Side-chain changes in a nanobody directed at a bacterial polyhydroxyalkanoic acid system protein

A lone phenylalanine is the only aromatic residue in the mostly helical, largely nonpolar site considered here on the target, a bacterial polyhydroxyalkanoic acid system protein. The binder is a nanobody (VHH). Every structure is computed, and every statement about binding is drawn from those predictions, with nothing measured.

Target sequence: MATINKTFQTTASAMEMRHYIDTKILPQPALKPLLEKVTWSENTLYINSKLGDGHIILRDNEVEILIELTLFGSMAKKTLESAIDKEFKQLKS

Starting nanobody: QVQLVETGGGLVQPGGSLRLSCTASGFTFSDSIMTWYRQAPGKQRELVAVINPDSSKINYTDSVRGRFTISRDNTKNMVYLQMNSLKPEDTAVYYCNVFLNSSWGQGTQVTVSS

The two are predicted to dock like this:
């Protein structure tokens, strides 16, 4: 099974990143029918979805994303990686 | 702007067939991963089928595997969903979309009832 493993540096704090994820990323209509379970534990977001299962770890100035892709997610790995890059590239400023 | 128009829905009896069509514009269709979703009354929209740009990779949710067939025509910017052996639990509004697009068309209603 394919895996996405990405790390981003950011000027944002973990708290700012959590707020962004909760208000700007998770509510997106494209994601709602794909997400099955989303759970925060401290600064780690655990995700179960039709595309894959994994987590996002937030630290001050750093975001780590690890997703193990399903067959659906593997079909779209490059597209999903590009979308992740776009979302977290915006946060550097 | 992505535009999606779904057609082909209707009322059918259990065991019947329908073919849904999706006309897509506003993006480079031949490079896109296209999807079908459905939303039954009182439920969240769910993924039904996915097809990659050259039709070499296709996948279905388990409840429709063997009964539904997704296909595409890149010369016409169209995606299709052939639905055979329809069951009452297939009743839903069906939507096509390009993968990760947040804008939805109006969908097309499929009702399977005796």

Numbering runs sequentially along each chain and follows no antibody scheme. At the start, binder Val50, Lys57 and Asn59 of CDR2 together cover target Leu71, Phe72 and Met75, while Ile33 of CDR1 meets target Ala76. In CDR3, Phe99 and Leu100 face target Leu51, Ala76, Thr79 and Leu80, and Ser102 sits by target Pro29 and Ala30. Framework Tyr37, Leu47 and Trp104 lie across target Pro33, Leu34 and Phe72. Each design changes the binder alone and is compared with the parent sequence, meaning the best design up to that point.

1. With Phe99→His in CDR3, the nanobody is far less likely to bind, by the model. The phenyl ring rests against target Leu51, Ala76 and Thr79, whereas the histidine design cannot be placed reliably on the target. A polar imidazole may be a poor match for this mostly nonpolar patch.

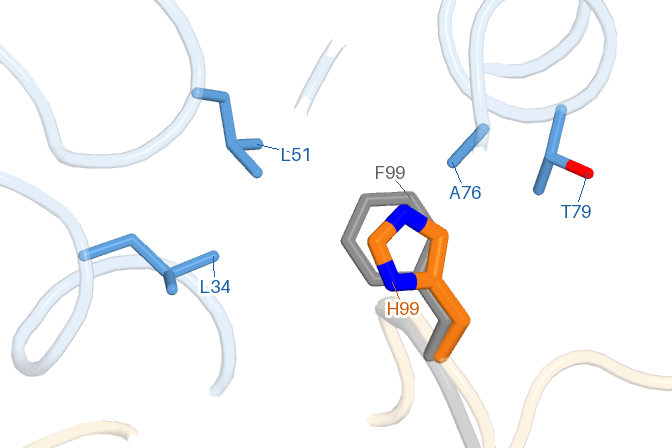
Phe99→His laid onto the parent's pose near target Leu51, Ala76 and Thr79, with the old side chain gray, the new one orange and target residues blue. Throughout, dashed lines are the polar contacts of just the one model drawn; the text counts only contacts that most of the models share.

2. Lys57→Arg + Phe99→His + Ser102→Ile makes predicted binding much less likely. In the parent sequence, binder Lys57 lies against target Met75, and binder Ser102 hydrogen-bonds to the backbone of target Ala30, which an isoleucine side chain cannot do. No dependable complex emerges. Because His99 has that effect alone, the other two changes cannot be judged.

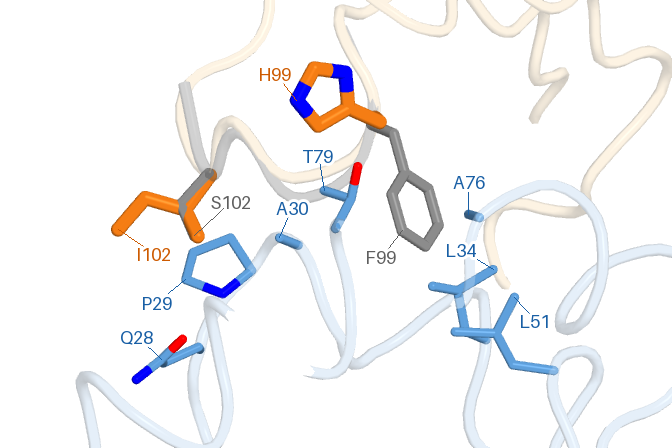
Phe99→His + Ser102→Ile overlaid on the parent's pose, with target Pro29, Ala30, Leu51, Ala76 and Thr79.

3. Phe99→Ile gives a design that is more likely to bind, by the model, and it becomes the parent sequence. The smaller, branched side chain stays on target Ala76 but gives up the ring's packing against target Leu51 and Thr79. Meanwhile, binder Leu100 picks up target Thr79. Isoleucine may keep the position nonpolar while letting its neighbour settle closer to the helix.

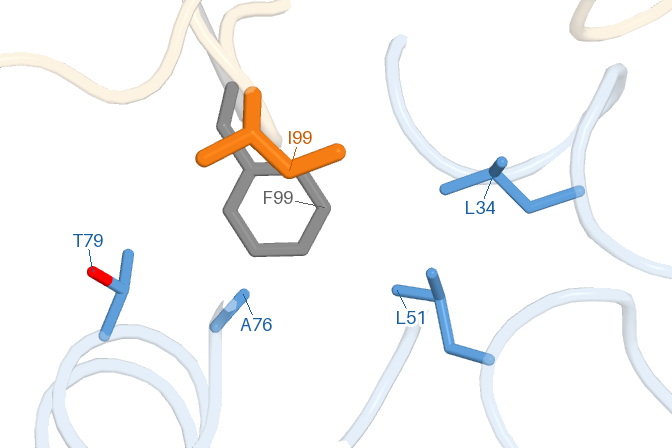
Phe99→Ile beside target Leu34, Leu51, Ala76 and Thr79.

4. Ile33→Val in CDR1 leaves the modelled likelihood of binding about the same. Valine is one carbon smaller yet still reaches target Ala76, so that carbon appears dispensable. Elsewhere, binder Ile99 gains target Thr79, and framework Arg45 loses its contact with target Pro33. The parent sequence is retained.

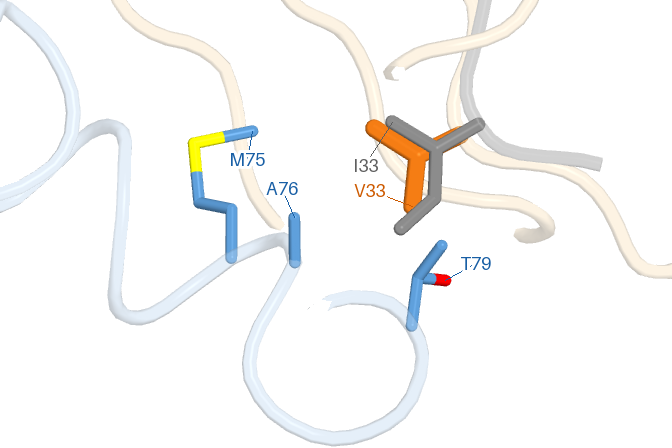
Ile33→Val facing target Met75, Ala76 and Thr79.

5. Ile33→Val + Ser55→Gly + Ile58→Ala is more likely to bind in the prediction, and all three changes are carried forward. Binder Val33 remains on target Ala76. In CDR2, both before and after, position 55 has no lasting target contact and position 58 only grazes target Met75. Binder Ile99 gains target Thr79, while binder Lys57 leaves target Met75. Since Val33 alone makes little difference, the CDR2 changes probably contribute, perhaps through loop shape, but neither is isolated.

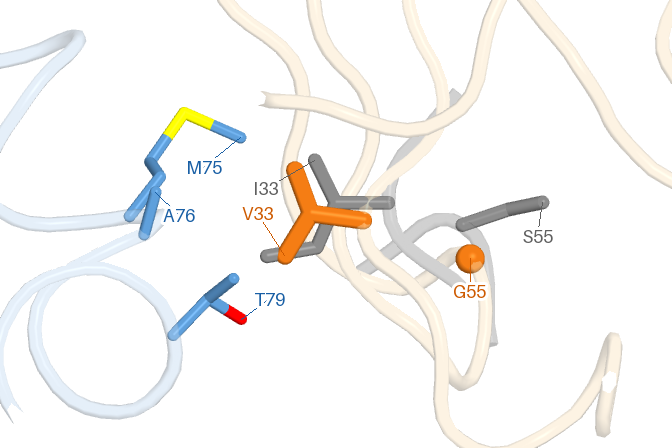
Ile33→Val + Ser55→Gly, shown with target Met75, Ala76 and Thr79.

6. After Ile51→Tyr in CDR2, the model finds binding less likely. Either side chain leaves this position only brushing target Met75, but binder Ile99 shifts from target Ala76 to target Leu51. The bulky ring may act indirectly, altering how the loops sit on the target.

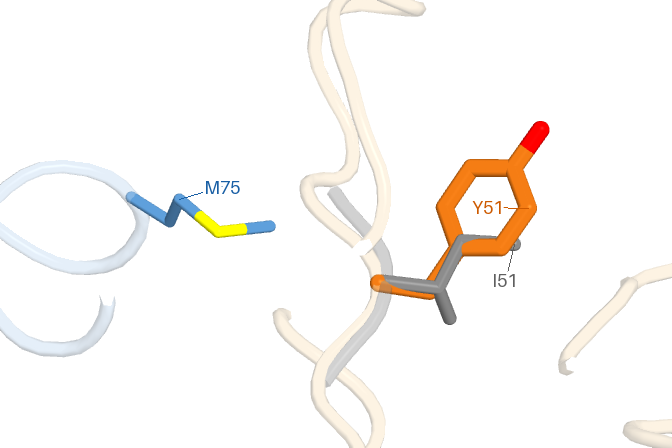
Ile51→Tyr near target Met75.

7. Val33→Trp + Asn52→Lys + Ile99→Gly is far less likely to bind, by the model. In the parent sequence, binder Val33 and Ile99 share target Ala76, and binder Asn52 lies at the fringe of target Met75. The new design has no trustworthy placement. Crowding by tryptophan, the added charge and the loss of the Ile99 side chain are all plausible causes that cannot be separated here.

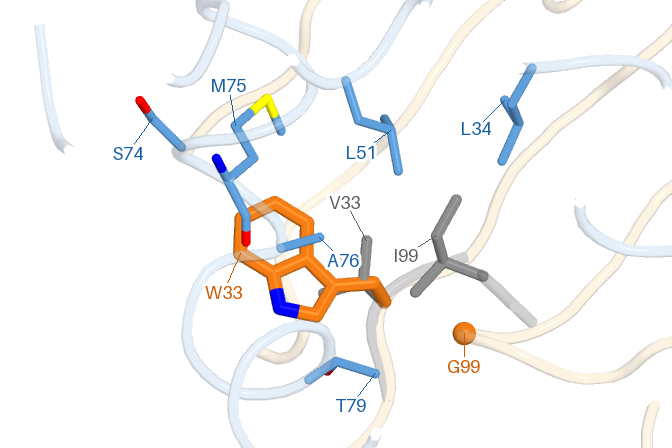
Val33→Trp + Ile99→Gly superimposed on the parent's pose, with target Leu51, Met75, Ala76 and Thr79.

8. Ser102→Asn in CDR3 raises the predicted likelihood of binding and enters the parent sequence. Like serine, asparagine leans on target Pro29 and hydrogen-bonds to the backbone of target Ala30. The longer amide may fit this end of the helix more comfortably, although the unchanged contacts do not explain the gain.

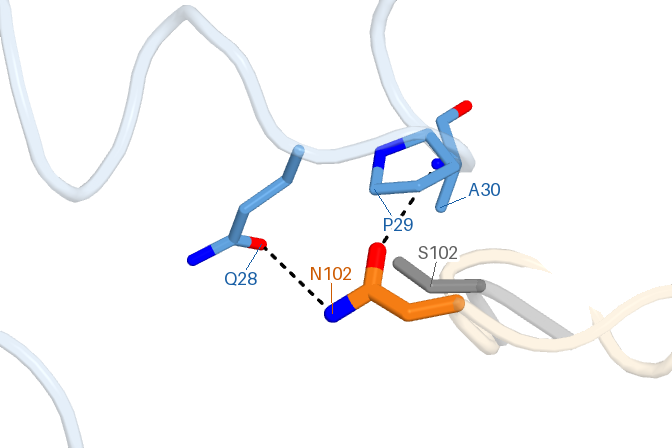
Ser102→Asn alongside target Gln28, Pro29 and Ala30.

9. The design Ile51→Gln + Ala58→Ser + Asn101→Gln is computed to be less likely to bind. Binder positions 51 and 58 still only skim target Met75, and position 101 only skims target Ala30, so the contacts offer no explanation. Position 51 commonly points into a nanobody's core, where a polar amide could be unfavorable, but that change is not tested alone.

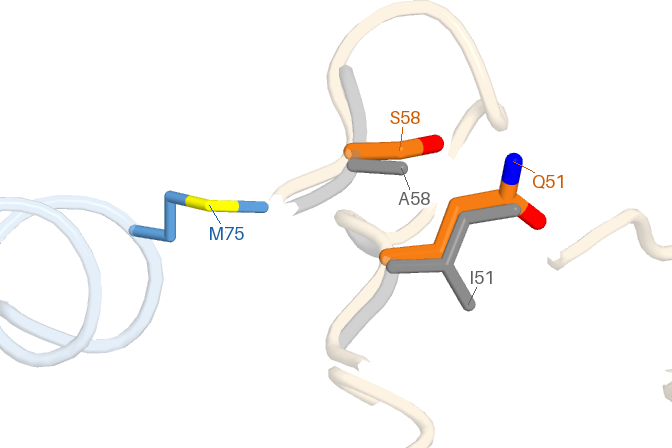
Ile51→Gln + Ala58→Ser, drawn with target Met75.

10. With Asn59→Trp + Ile99→Thr + Asn102→Tyr, binding is much less likely, by the model. All three sites are engaged in the parent sequence: binder Asn59 with target Leu71 and Phe72, binder Ile99 with target Ala76 and Thr79, and binder Asn102 with target Pro29 and Ala30. The new complex is too uncertain for its contacts to be read. Either large ring, or the hydroxyl at position 99, could be responsible.

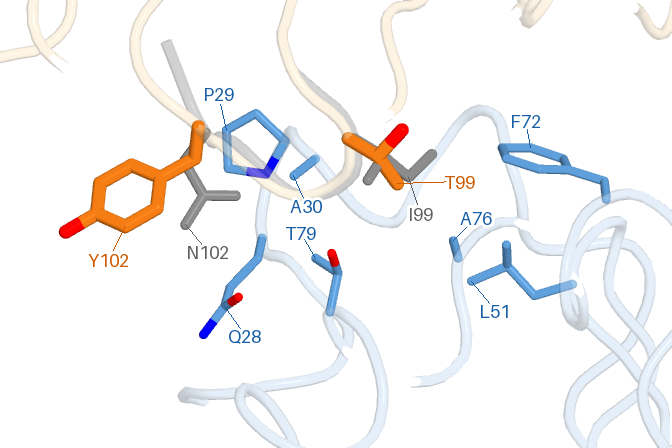
Ile99→Thr + Asn102→Tyr with target Pro29, Ala30, Phe72, Ala76 and Thr79.

11. Ile99→Val makes the nanobody far less likely to bind in the prediction. Valine meets target Ala76 and Thr79 just as isoleucine does, so the contact partners do not account for so large a drop. One inference is that the shorter side chain fills the space against the helix less completely.

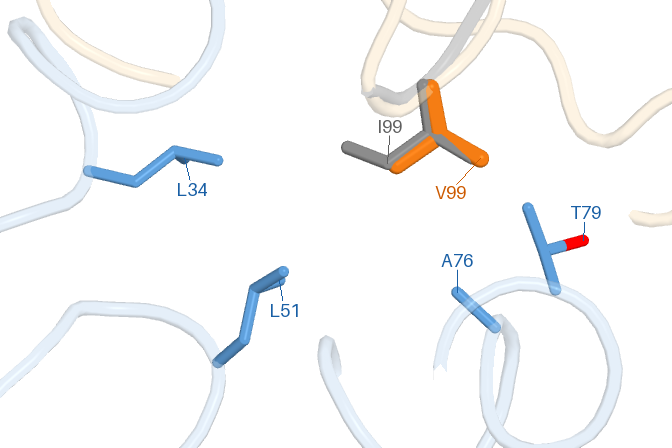
Ile99→Val among target Leu34, Leu51, Ala76 and Thr79.

12. Ile51→Val is, by the model, about as likely to bind as the parent sequence, and is not adopted. Contact with target Met75 is marginal before and after. Set beside the tyrosine and glutamine designs, this suggests that binder position 51 suits a branched aliphatic residue for reasons internal to the nanobody.

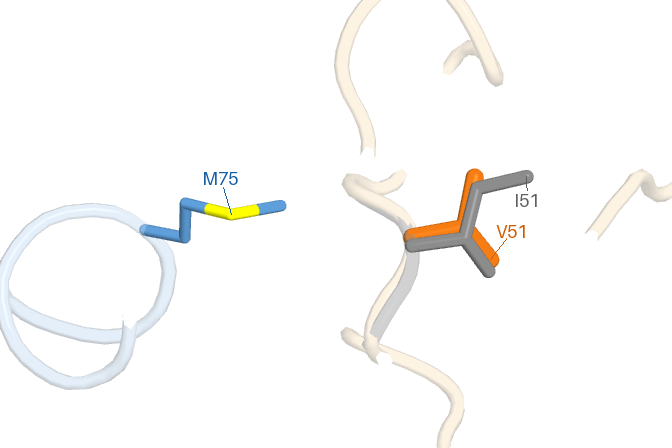
Ile51→Val next to target Met75.

13. Val50→Met in CDR2 yields a design predicted to be more likely to bind, and the change is kept. Both residues pack against target Phe72 and Met75, but the longer, flexible thioether may mould better to the aromatic ring and the nearby methionine. Binder Lys57 also returns to target Met75, while binder Val33 eases away from target Ala76.

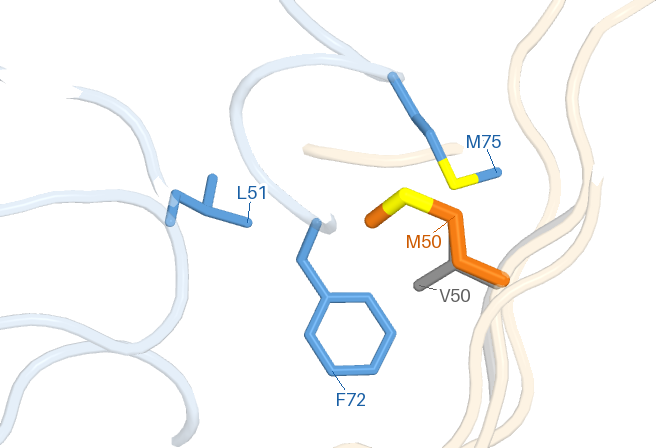
Val50→Met with target Leu51, Phe72 and Met75.

14. Leu100→Ser in CDR3 lowers the modelled likelihood of binding. Leucine lies against target Thr79 and Leu80, whereas serine makes only glancing contact with target Ala30, Thr79 and Ala83. Binder Ile99 also loses target Ala76, and binder Lys57 loses target Met75. A small polar residue probably leaves this nonpolar stretch of helix poorly covered.

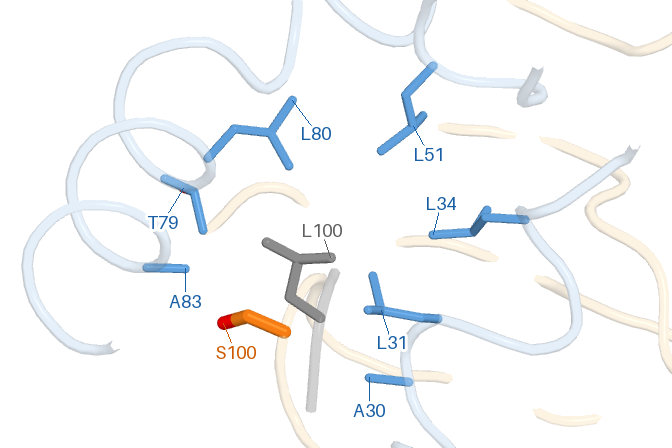
Leu100→Ser near target Ala30, Thr79, Leu80 and Ala83.

15. Ile99→Tyr is far less likely to bind, by the model. The ring keeps target Ala76 and Thr79 and adds target Leu51. Binder Val33 regains target Ala76, and framework Gln44 forms a hydrogen bond to the backbone of target Lys32. Against these gains, binder Leu100 loses target Thr79 and binder Lys57 loses target Met75. Leu100 also lacks that contact beside the original Phe99, so a ring may displace its neighbour, and the hydroxyl may be costly to bury.

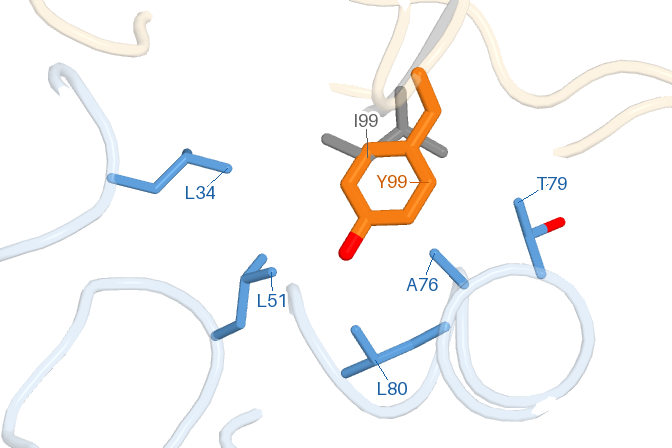
Ile99→Tyr beside target Leu51, Ala76, Thr79 and Leu80.

16. For Val33→Leu + Ile99→Gln + Leu100→Thr, predicted binding is much less likely. Binder Leu33 turns light contact into packing on target Met75 and Ala76, and framework Trp104 gains target Pro29. However, binder Gln99 holds only target Thr79, binder Thr100 loses target Leu80 and merely grazes the surface, and binder Lys57 leaves target Met75. The polar CDR3 pair plausibly outweighs the gains, though no change is isolated.

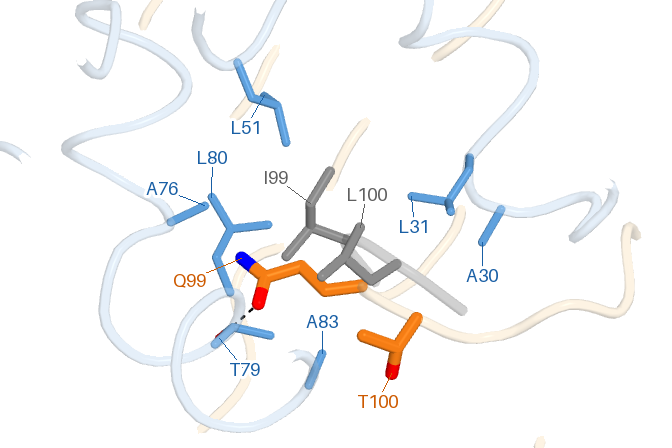
Ile99→Gln + Leu100→Thr facing target Ala76, Thr79, Leu80 and Ala83.

17. Leu100→Pro leaves the nanobody less likely to bind, according to the model. Proline falls short of target Leu80 and only brushes target Thr79 and Ala83. Binder Val33 takes over target Ala76 from binder Ile99. As with serine, lost reach is a likely cause, and proline may also constrain the loop backbone.

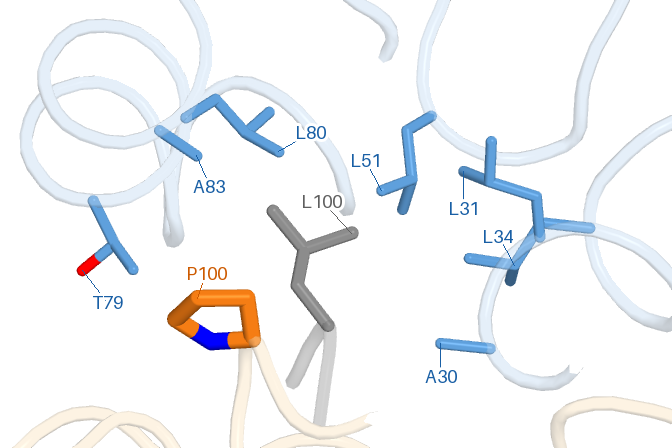
Leu100→Pro shown with target Thr79, Leu80 and Ala83.

18. Ile51→Val + Ile99→Leu + Leu100→Phe leaves the computed likelihood of binding essentially unchanged, and the parent sequence stands. Binder Phe100 keeps target Thr79 and Leu80 and extends to target Leu31, Leu34, Leu51 and Ala83. In contrast, binder Leu99 only skims target Leu34, Ala76 and Thr79, and binder Val51 stays peripheral. Framework Tyr37 loses target Leu34, and binder Lys57 loses target Met75. Wider packing at position 100 may offset these losses.

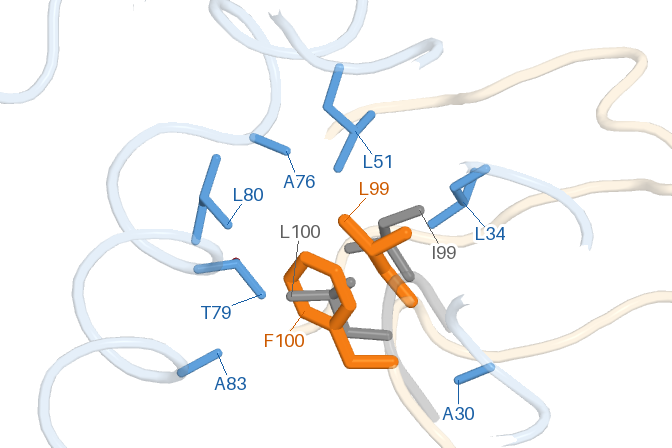
Ile99→Leu + Leu100→Phe among target Leu34, Leu51, Ala76, Thr79, Leu80 and Ala83.

Design 13 is the best overall and is far more likely to bind than the starting nanobody, by the model, with a confidently predicted interface. It carries Ile33→Val + Val50→Met + Ser55→Gly + Ile58→Ala + Phe99→Ile + Ser102→Asn.

Final nanobody: QVQLVETGGGLVQPGGSLRLSCTASGFTFSDSVMTWYRQAPGKQRELVAMINPDGSKANYTDSVRGRFTISRDNTKNMVYLQMNSLKPEDTAVYYCNVILNNSWGQGTQVTVSS

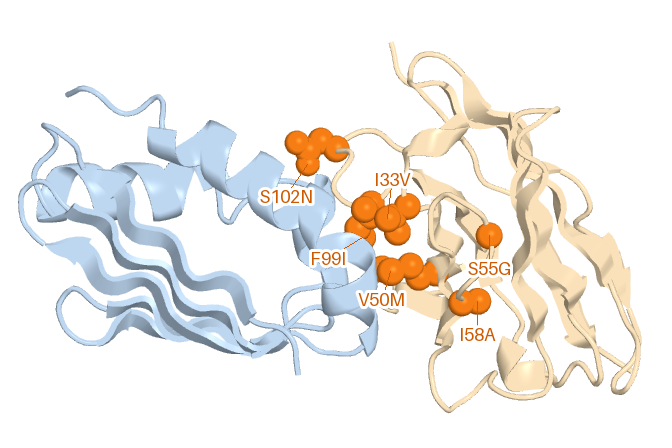
The whole final complex, with the target pale blue, the binder pale orange and side chains that differ from the start as orange spheres.

Against this target, the predictions favor closely fitted nonpolar side chains along the helix that runs through target Phe72 and Leu80. Binder position 99, over target Ala76 and Thr79, is the most demanding of those tried and does best with isoleucine. Position 100 favors a hydrophobic residue large enough to reach target Leu80: leucine, or possibly phenylalanine, which appears only in combination. At position 50, methionine is preferred to valine against target Phe72 and Met75. At position 102, the preference is for asparagine, which keeps the hydrogen bond to the backbone of target Ala30 and, in the final complex, rests on target Gln28 and Pro29.

The rest of the predicted interface comes from residues never changed singly, so their preferences remain open. Binder Tyr37, Arg45 and Trp104 surround target Pro33, binder Leu47, Asn59 and Thr61 gather at target Phe72, and binder Lys57 lies on target Met75.

The predictions disfavor histidine, tyrosine or valine at binder position 99, serine or proline at position 100, and tyrosine at position 51, where isoleucine or valine serves. Combinations that put glycine or a polar residue at position 99 also fare badly. Added contacts do not by themselves make predicted binding more likely, and the favored arrangement keeps binder positions 99 and 100 seated on the target helix together.